User: How does a small helical binder grip a surface where a few greasy side chains lie among many charged ones? My target is a cupin domain-containing protein from Gimesia, and I start from a 65-residue minibinder.

Target: MDHITRPQEQDEYYFEEGCYILEMSSPDVDPEVSLARARVEPGKRTRFHRLKGTFERYIMLSGTGLVEVGDYEPTEVYPGDVVRIPPDTDQRITNIGEDDLVFLVVCNPHFLRSCYTDSEDLRTSGS

Starting binder: MSELEKMIERIAEKHKKMTLEQLEEVGKNLAEVVEDYEKAGNPSETAFQIWKKIEEEIERKKAQQ

Computed backbone of the complex, before any changes:
């Protein structure tokens, strides 16, 4: 069905930034917006990264996170919260609760791996 | 109460429900976050206070054993 995507749990994969990803869109079908589910295990955190030219939102679904966006102070997030991350802005999130931290990741335009930069080691030199 | 103090209290209440093992893992990862800000020359009071409260809860739970 062209208008329905049915993500399958067995397609979830571990992404090197430190979370599990379930893709819910593709750039061929959805070039203007991407959607994925991210899952961070208890006590774990992602690596700092940024997306060239890509606006990103986290829509928190469950668990308790501590999110870092650019130069803002770290802030806790709960289910229902929305994190807005401007293009080219370093971002990282830590699961500070006892359950999986689960959130939707919405990017505009569609996420492309060519726009992704792992910035963990570079953070000290120029975020 | 400041916004930071309100945040610390909300987080602390959630951590009281966690096991020692869960707290120790969160504490280890938060310590790394605190260190990252210090190494960047831009220490985070927020990260430090969250981490400090986690360490206090860890000590409290160890004392209960």
């Amino acid at each position: 069905m062209d208008h329905i995507t049915r993500p399958q749990e067995q397609d979830e994969y571990y992404f090197e930034e430190g979370c599990y990803i379930l893709e819910m869109s593709s750039p061929d079908v959805d070039p203007e917006v991407s959607l994925a589910r991210a899952r961070v295990e208890p006590g774990k955190r992602t690596r700092f990264h940024r997306l060239k030219g890509t606006f990103e939102r986290y829509i928190m679904l469950s668990g308790t996170g501590l999110v870092e966006v650019g130069d803002y102070e770290p802030t806790e997030v709960y289910p229902g919260d929305v994190v807005r991350i401007p293009p080219d802005t370093d971002q990282r999130i830590t699961n500070i609760g006892e359950d999986d931290l689960v959130f939707l990741v919405v990017c505009n335009p569609h996420f492309l791996r060519s726009c992704y930069t792992d910035s963990e080691d570079l953070r000290t030199s120029g975020s | 109460m400041s916004e930071l103090e309100k945040m610390i209290e909300r987080i602390a209440e959630k951590h009281k429900k966690m096991t020692l093992e869960q707290l120790e893992e969160v504490g280890k990862n938060l310590a790394e976050v605190v260190e990252d800000y210090e190494k960047a020359g831009n220490p985070s009071e927020t990260a430090f206070q969250i981490w400090k409260k986690i360490e206090e809860e860890i000590e409290r739970k160890k004392a209960q054993q």

Expert: It has to cover nonpolar groups, such as the target's Leu66 and Ile96, while leaving the nearby charges with either partners or water. Every structure and binding effect here is a computed estimate, plausible but unmeasured.

User: So if I introduce leucine in place of the binder's Thr46, does binding go down?

Expert: No, predicted binding rises sharply. Thr46, in helix 3, hydrogen-bonds to the target's Glu73 and rests on its Pro74. Leucine gives up both and lies against the target's Leu66, Thr75 and Glu76. A nonpolar side chain probably suits this spot better, although contacts also shift along the binder's helix 1. The swap carries forward.

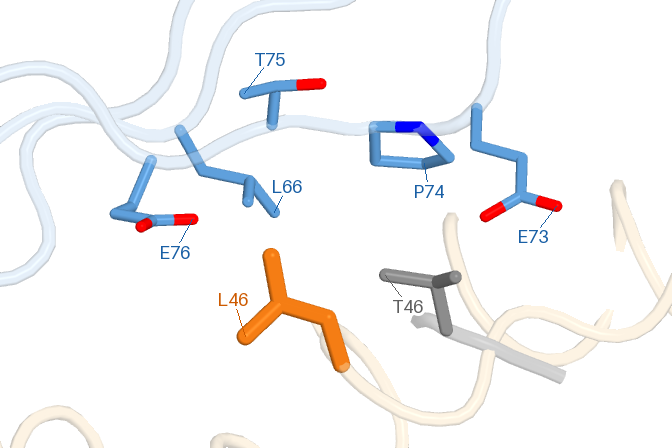
Leucine in place of Thr46 near the target's Leu66, Glu73 and Glu76, with the old side chain gray, the new one orange and target residues blue. The close-ups each come from a single predicted structure, whose polar contacts are dashed; the discussion ignores those that don't recur across predictions.

User: Would asparagine in place of Lys39, arginine in place of Asn42 and valine in place of Leu46 be preferred over the best design so far?

Expert: No, that variant is predicted to bind far worse. Asn39 stays peripheral, like the lysine. Arg42, in a loop, gains a salt bridge to the target's Asp71 but approaches its positive Arg123. Val46 trades leucine's contacts for the target's Glu73. This step cannot separate the three effects.

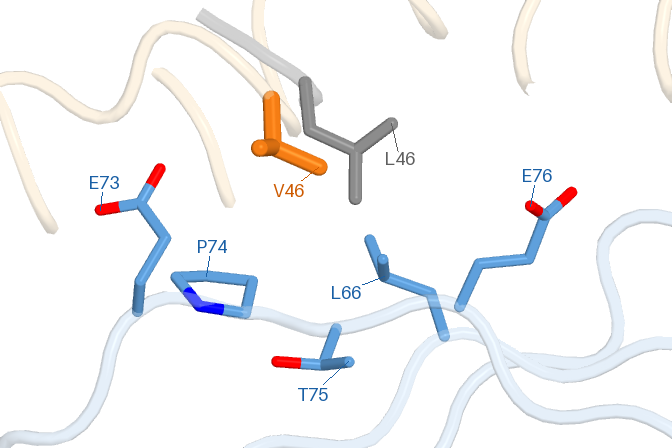
Valine in place of Leu46, with the target's Leu66, Glu73 and Glu76.

User: Give me a call on glutamate in place of Asp36: keep, cut, or indifferent?

Expert: Keep; modelled binding improves. This helix 2 position retains its salt bridge to the target's Arg92 and now reaches its Thr124, while the binder's Tyr37 gains a hydrogen bond to the target's Arg123. The extra reach seems to outweigh sitting near the target's negative Glu68 and Glu120.

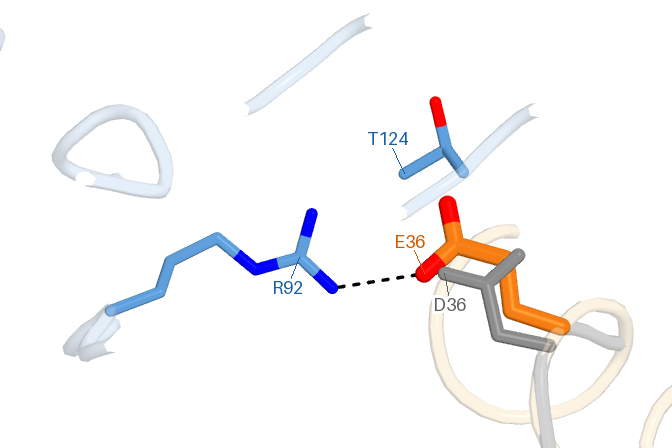
Glutamate in place of Asp36, with the target's Arg92 and Thr124.

User: Weaker or stronger: the binder with arginine in place of Glu25, leucine in place of Asn29 and histidine in place of Ile50?

Expert: Much weaker, by prediction. No reliable bound arrangement emerges, so only the old contacts offer clues. Glu25 pairs with the target's Lys44, which arginine could repel. Asn29 hydrogen-bonds to the backbone of the target's Gly43, which leucine's side chain cannot do. Ile50 only grazes the target. Any of the swaps may contribute.

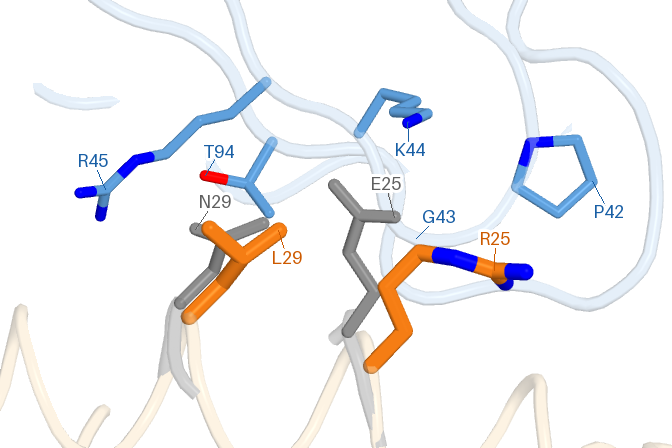
Leucine in place of Asn29 and arginine in place of Glu25, with the target's Gly43, Lys44 and Arg45.

User: Would a variant with asparagine in place of Lys17 bind better or worse than the best design so far?

Expert: Neither; the prediction is about the same. Both side chains lie against the target's Glu98 from helix 1, and asparagine adds a hydrogen bond, perhaps worth no more than the charge attraction it replaces. Lys17 stays.

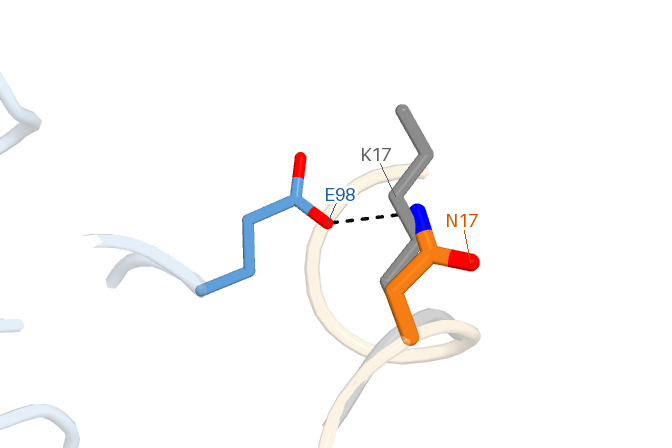
Asparagine in place of Lys17, with the target's Glu98.

User: If I introduce only valine in place of Leu46, does binding go down?

Expert: No, it is predicted to hold steady, though valine merely brushes the target's Leu66 and Glu76. Nonpolar character may therefore count for more here than close packing. It also suggests that valine alone doesn't explain the earlier triple swap's loss, although that design lacks Glu36. Leucine stays.

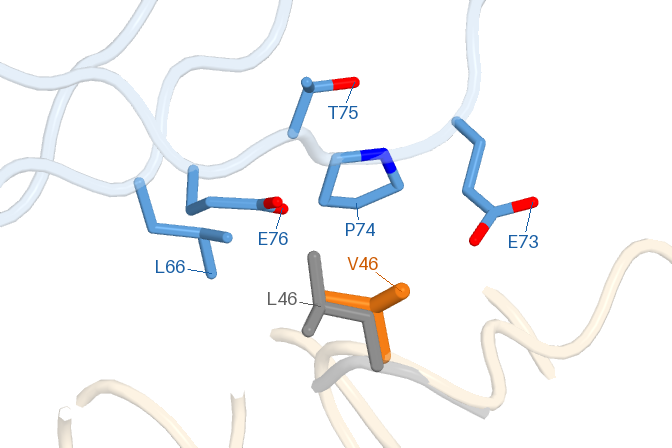
Valine in place of Leu46, with the target's Leu66, Pro74 and Glu76.

User: Would methionine in place of Glu25 be preferred for engaging the target?

Expert: No, computed binding is far better with glutamate. Methionine lies against the target's Gly43 and Lys44 but cannot form the salt bridge to that lysine, and the binder's Met18 loses touch with the target's Pro42. The negative charge appears to be what this helix 2 position supplies.

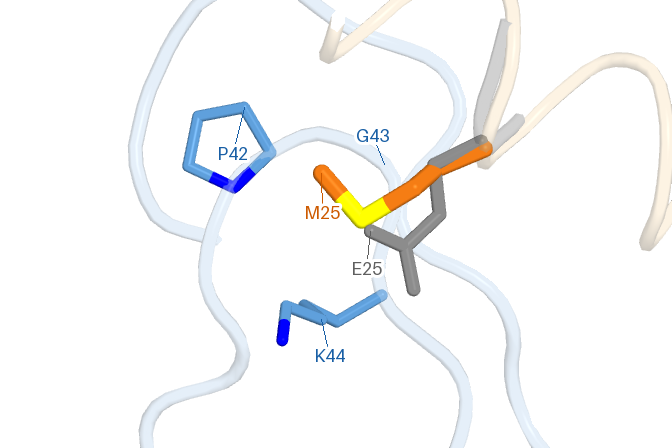
Methionine in place of Glu25, with the target's Pro42, Gly43 and Lys44.

User: Keep, cut, or indifferent: tyrosine in place of Lys17, histidine in place of Met18 and tyrosine in place of Ser44?

Expert: Cut; expected binding falls steeply. Beforehand, Lys17 touches the target's Glu98, the loop residue Met18 covers the target's Pro42, Gly97 and Glu98, and Ser44 meets its Pro74. Rigid rings may fit these places poorly, but the variant's placement is too uncertain to tell.

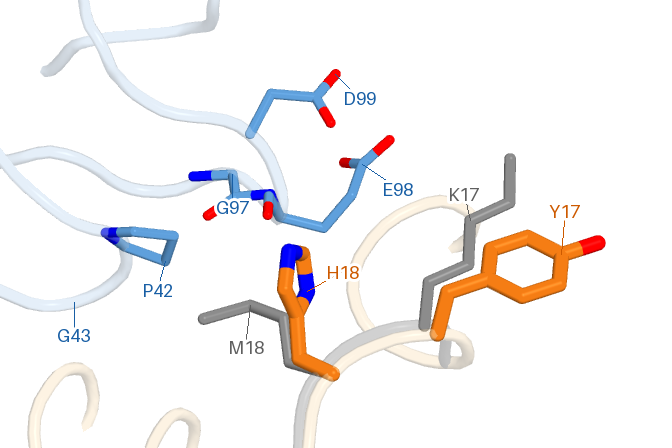
Histidine in place of Met18 and tyrosine in place of Lys17, overlaid on the earlier design's pose near the target's Pro42, Gly97 and Glu98.

User: Weaker or stronger with alanine in place of Lys14?

Expert: Weaker, as modelled. Lysine stretches from helix 1 across the target's Thr64, Gly97 and Glu98, whereas alanine hardly reaches the last of these. The lost length, and perhaps the lost charge, would explain it.

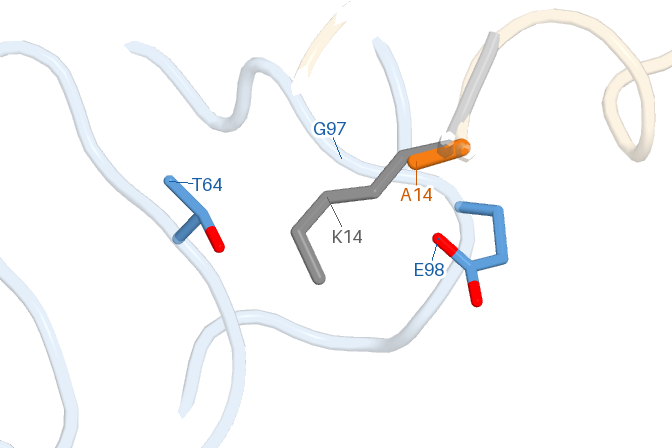
Alanine in place of Lys14, with the target's Thr64, Gly97 and Glu98.

User: Would the variant with proline in place of Glu32 bind the target better or worse than the best design so far?

Expert: Far worse in the prediction, with no dependable bound arrangement. The swap removes a salt bridge to the target's Arg45, and proline, lacking a backbone amide hydrogen, may also distort helix 2. Either could be responsible.

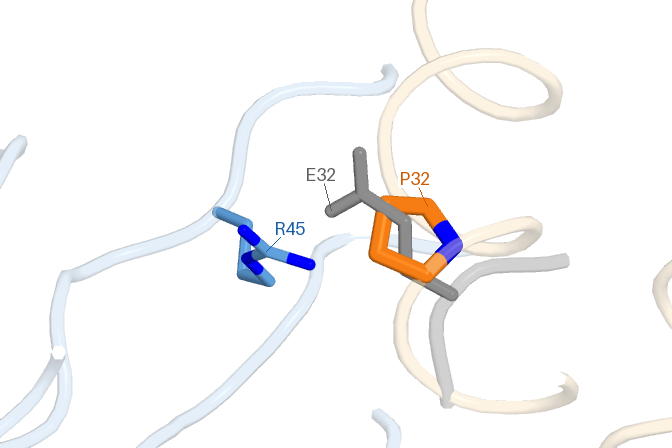
Proline in place of Glu32, with the target's Arg45.

User: So if I put phenylalanine in place of Leu46, does binding go down?

Expert: Yes, predicted binding drops. The ring still meets the target's Leu66 and Glu76 but loses its Thr75. Since valine is tolerated with less contact, the ring's bulk or flat shape is the likelier problem.

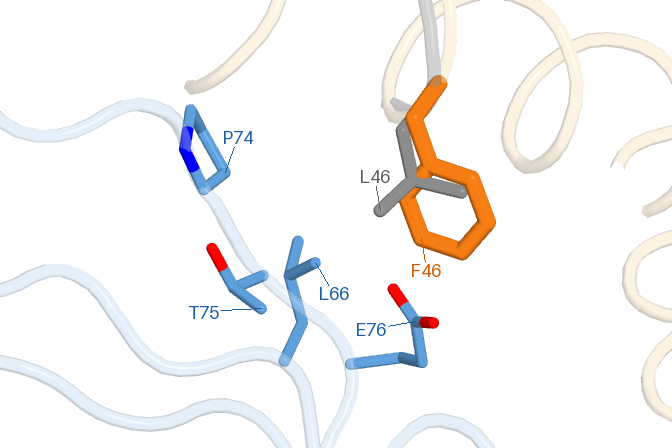
Phenylalanine in place of Leu46, with the target's Leu66, Thr75 and Glu76.

User: Would tryptophan in place of Leu30 be preferred?

Expert: No, the best design so far is expected to bind much better. Leu30, in helix 2, sits just at the edge of contact with the target's Leu66, Thr94 and Ile96. Tryptophan might crowd that space or disturb the binder's own core, but there is no trustworthy complex to show which.

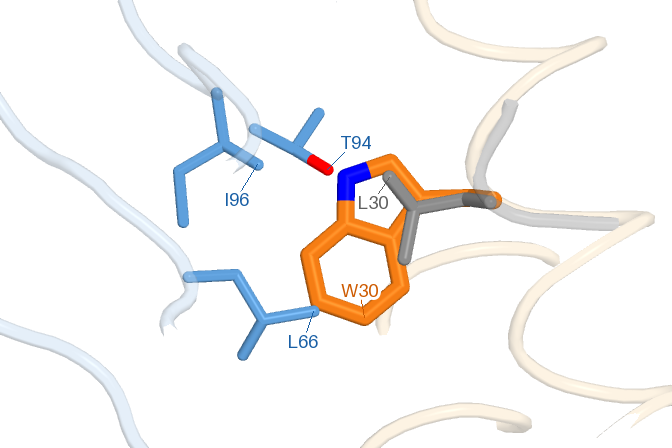
Tryptophan in place of Leu30, overlaid on the earlier design's pose near the target's Leu66, Thr94 and Ile96.

User: What is your call on histidine in place of Val26?

Expert: Cut; computed binding worsens greatly, and the binder finds no convincing position. Valine, in helix 2, nestles against the target's Gly43 and Ile96. A larger, polar ring probably makes a poor cover for that greasy isoleucine.

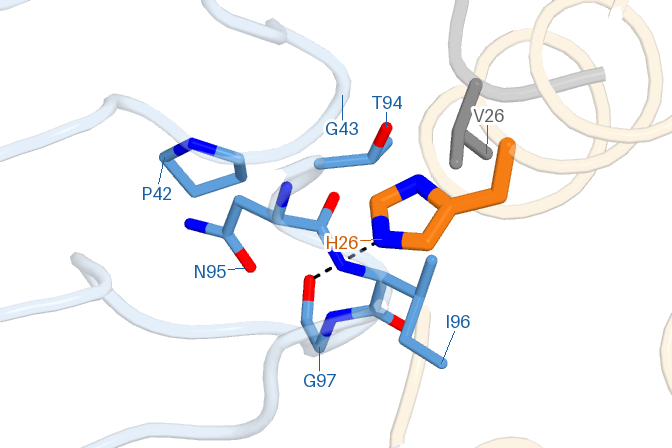
Histidine in place of Val26, with the target's Gly43 and Ile96.

User: Weaker or stronger with threonine in place of Lys14?

Expert: Much weaker, the prediction says. Threonine loses the target's Thr64 and only skims its Ile96, Gly97 and Glu98. Like alanine, it seems too short. The contacts don't explain the larger loss, though threonine's branching is generally less comfortable in a helix.

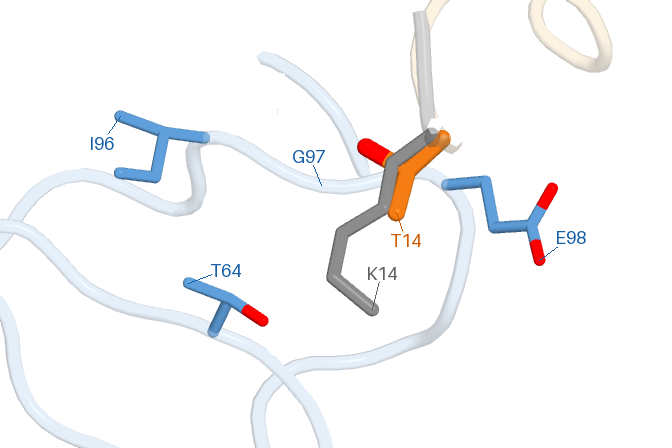
Threonine in place of Lys14, with the target's Thr64, Gly97 and Glu98.

User: Would a variant with phenylalanine in place of Leu4, leucine in place of Val26 and lysine in place of Ala40 bind better or worse?

Expert: Better, by prediction, and all three carry forward. Leu26 keeps valine's contacts with the target's Gly43 and Ile96 and may fill the space more fully. Position 4 has no lasting target contact either way. Lys40 brings a positive charge near the target's Arg123, and the binder's His15 loses its hydrogen bond to the target's Ile96 backbone. The contacts don't clearly explain the gain, and no single swap can take the credit.

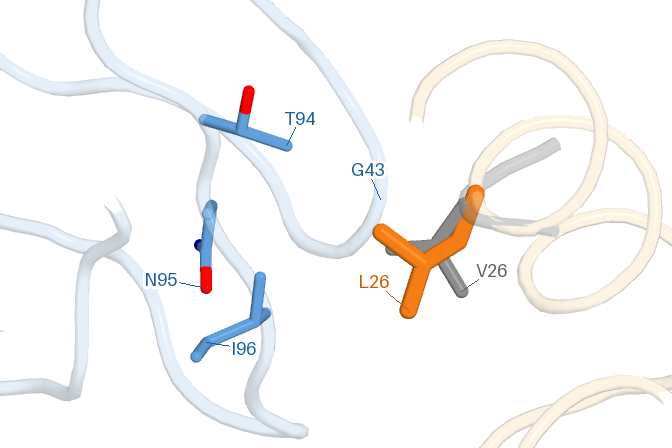
Leucine in place of Val26, with the target's Gly43 and Ile96.

User: If I introduce lysine in place of Met7, leucine in place of His15 and threonine in place of Asn29, does binding go down?

Expert: Yes, modelled binding drops sharply. Lys7 adds a salt bridge to the target's Glu76, and position 15 remains marginal. Thr29 still touches the target's Arg45 but loses asparagine's hydrogen bonds to that residue and the target's Gly43. That loss is a plausible cause, though this step doesn't isolate it.

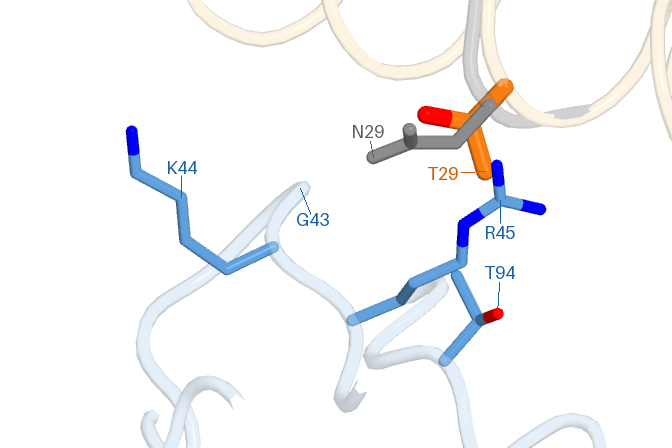
Threonine in place of Asn29, with the target's Gly43 and Arg45.

User: Would aspartate in place of Glu25 be preferred?

Expert: No; neither is predicted to bind better. Aspartate gives up the packing against the target's Lys44 but keeps the salt bridge. Methionine does the reverse and fares far worse, so charge appears to matter more than length. Glu25 stays.

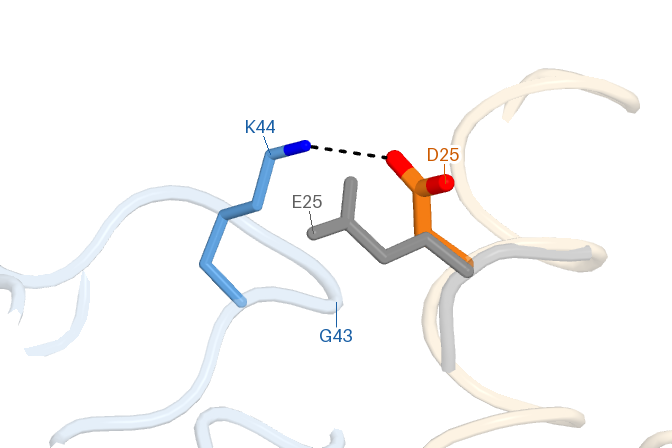
Aspartate in place of Glu25, with the target's Gly43 and Lys44.

User: Which design comes out best overall?

Expert: The one with phenylalanine in place of Leu4, leucine in place of Val26, glutamate in place of Asp36, lysine in place of Ala40 and leucine in place of Thr46. It is predicted to bind far better than the start, with a confidently modelled interface.

Final binder: MSEFEKMIERIAEKHKKMTLEQLEELGKNLAEVVEEYEKKGNPSELAFQIWKKIEEEIERKKAQQ

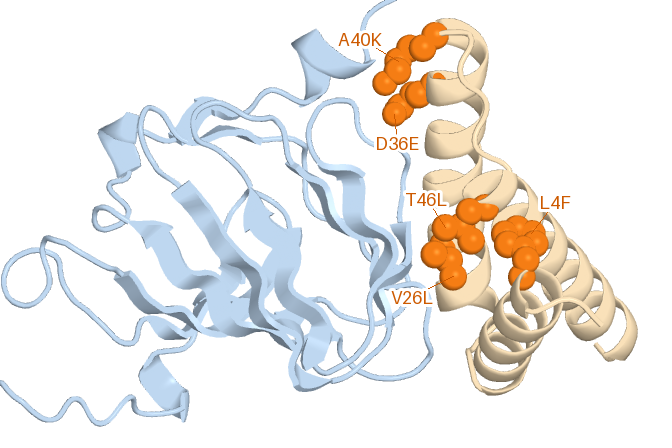
The whole final complex, with the target pale blue, the binder pale orange and side chains that differ from the start as orange spheres.

User: So what does this target want from a binder?

Expert: The predictions favor moderately sized aliphatic side chains over its greasy spots: leucine or valine at binder position 46, near the target's Leu66, and at position 26, against its Ile96.

Around these, they favor matching charges: an acid at binder position 25 for the target's Lys44, glutamate at 36 for its Arg92, and a long lysine at 14 reaching its Glu98. The binder's Glu32, paired with the target's Arg45, also looks worth preserving, as do the binder's hydrogen-bonding Asn29 and flexible Met18, though that evidence comes from proline or combined swaps. Position 17 tolerates asparagine.

They disfavor rings at binder positions 26, 30 and 46, polar threonine at 46, short side chains at 14, loss of the negative charge at 25, and proline at 32 within helix 2.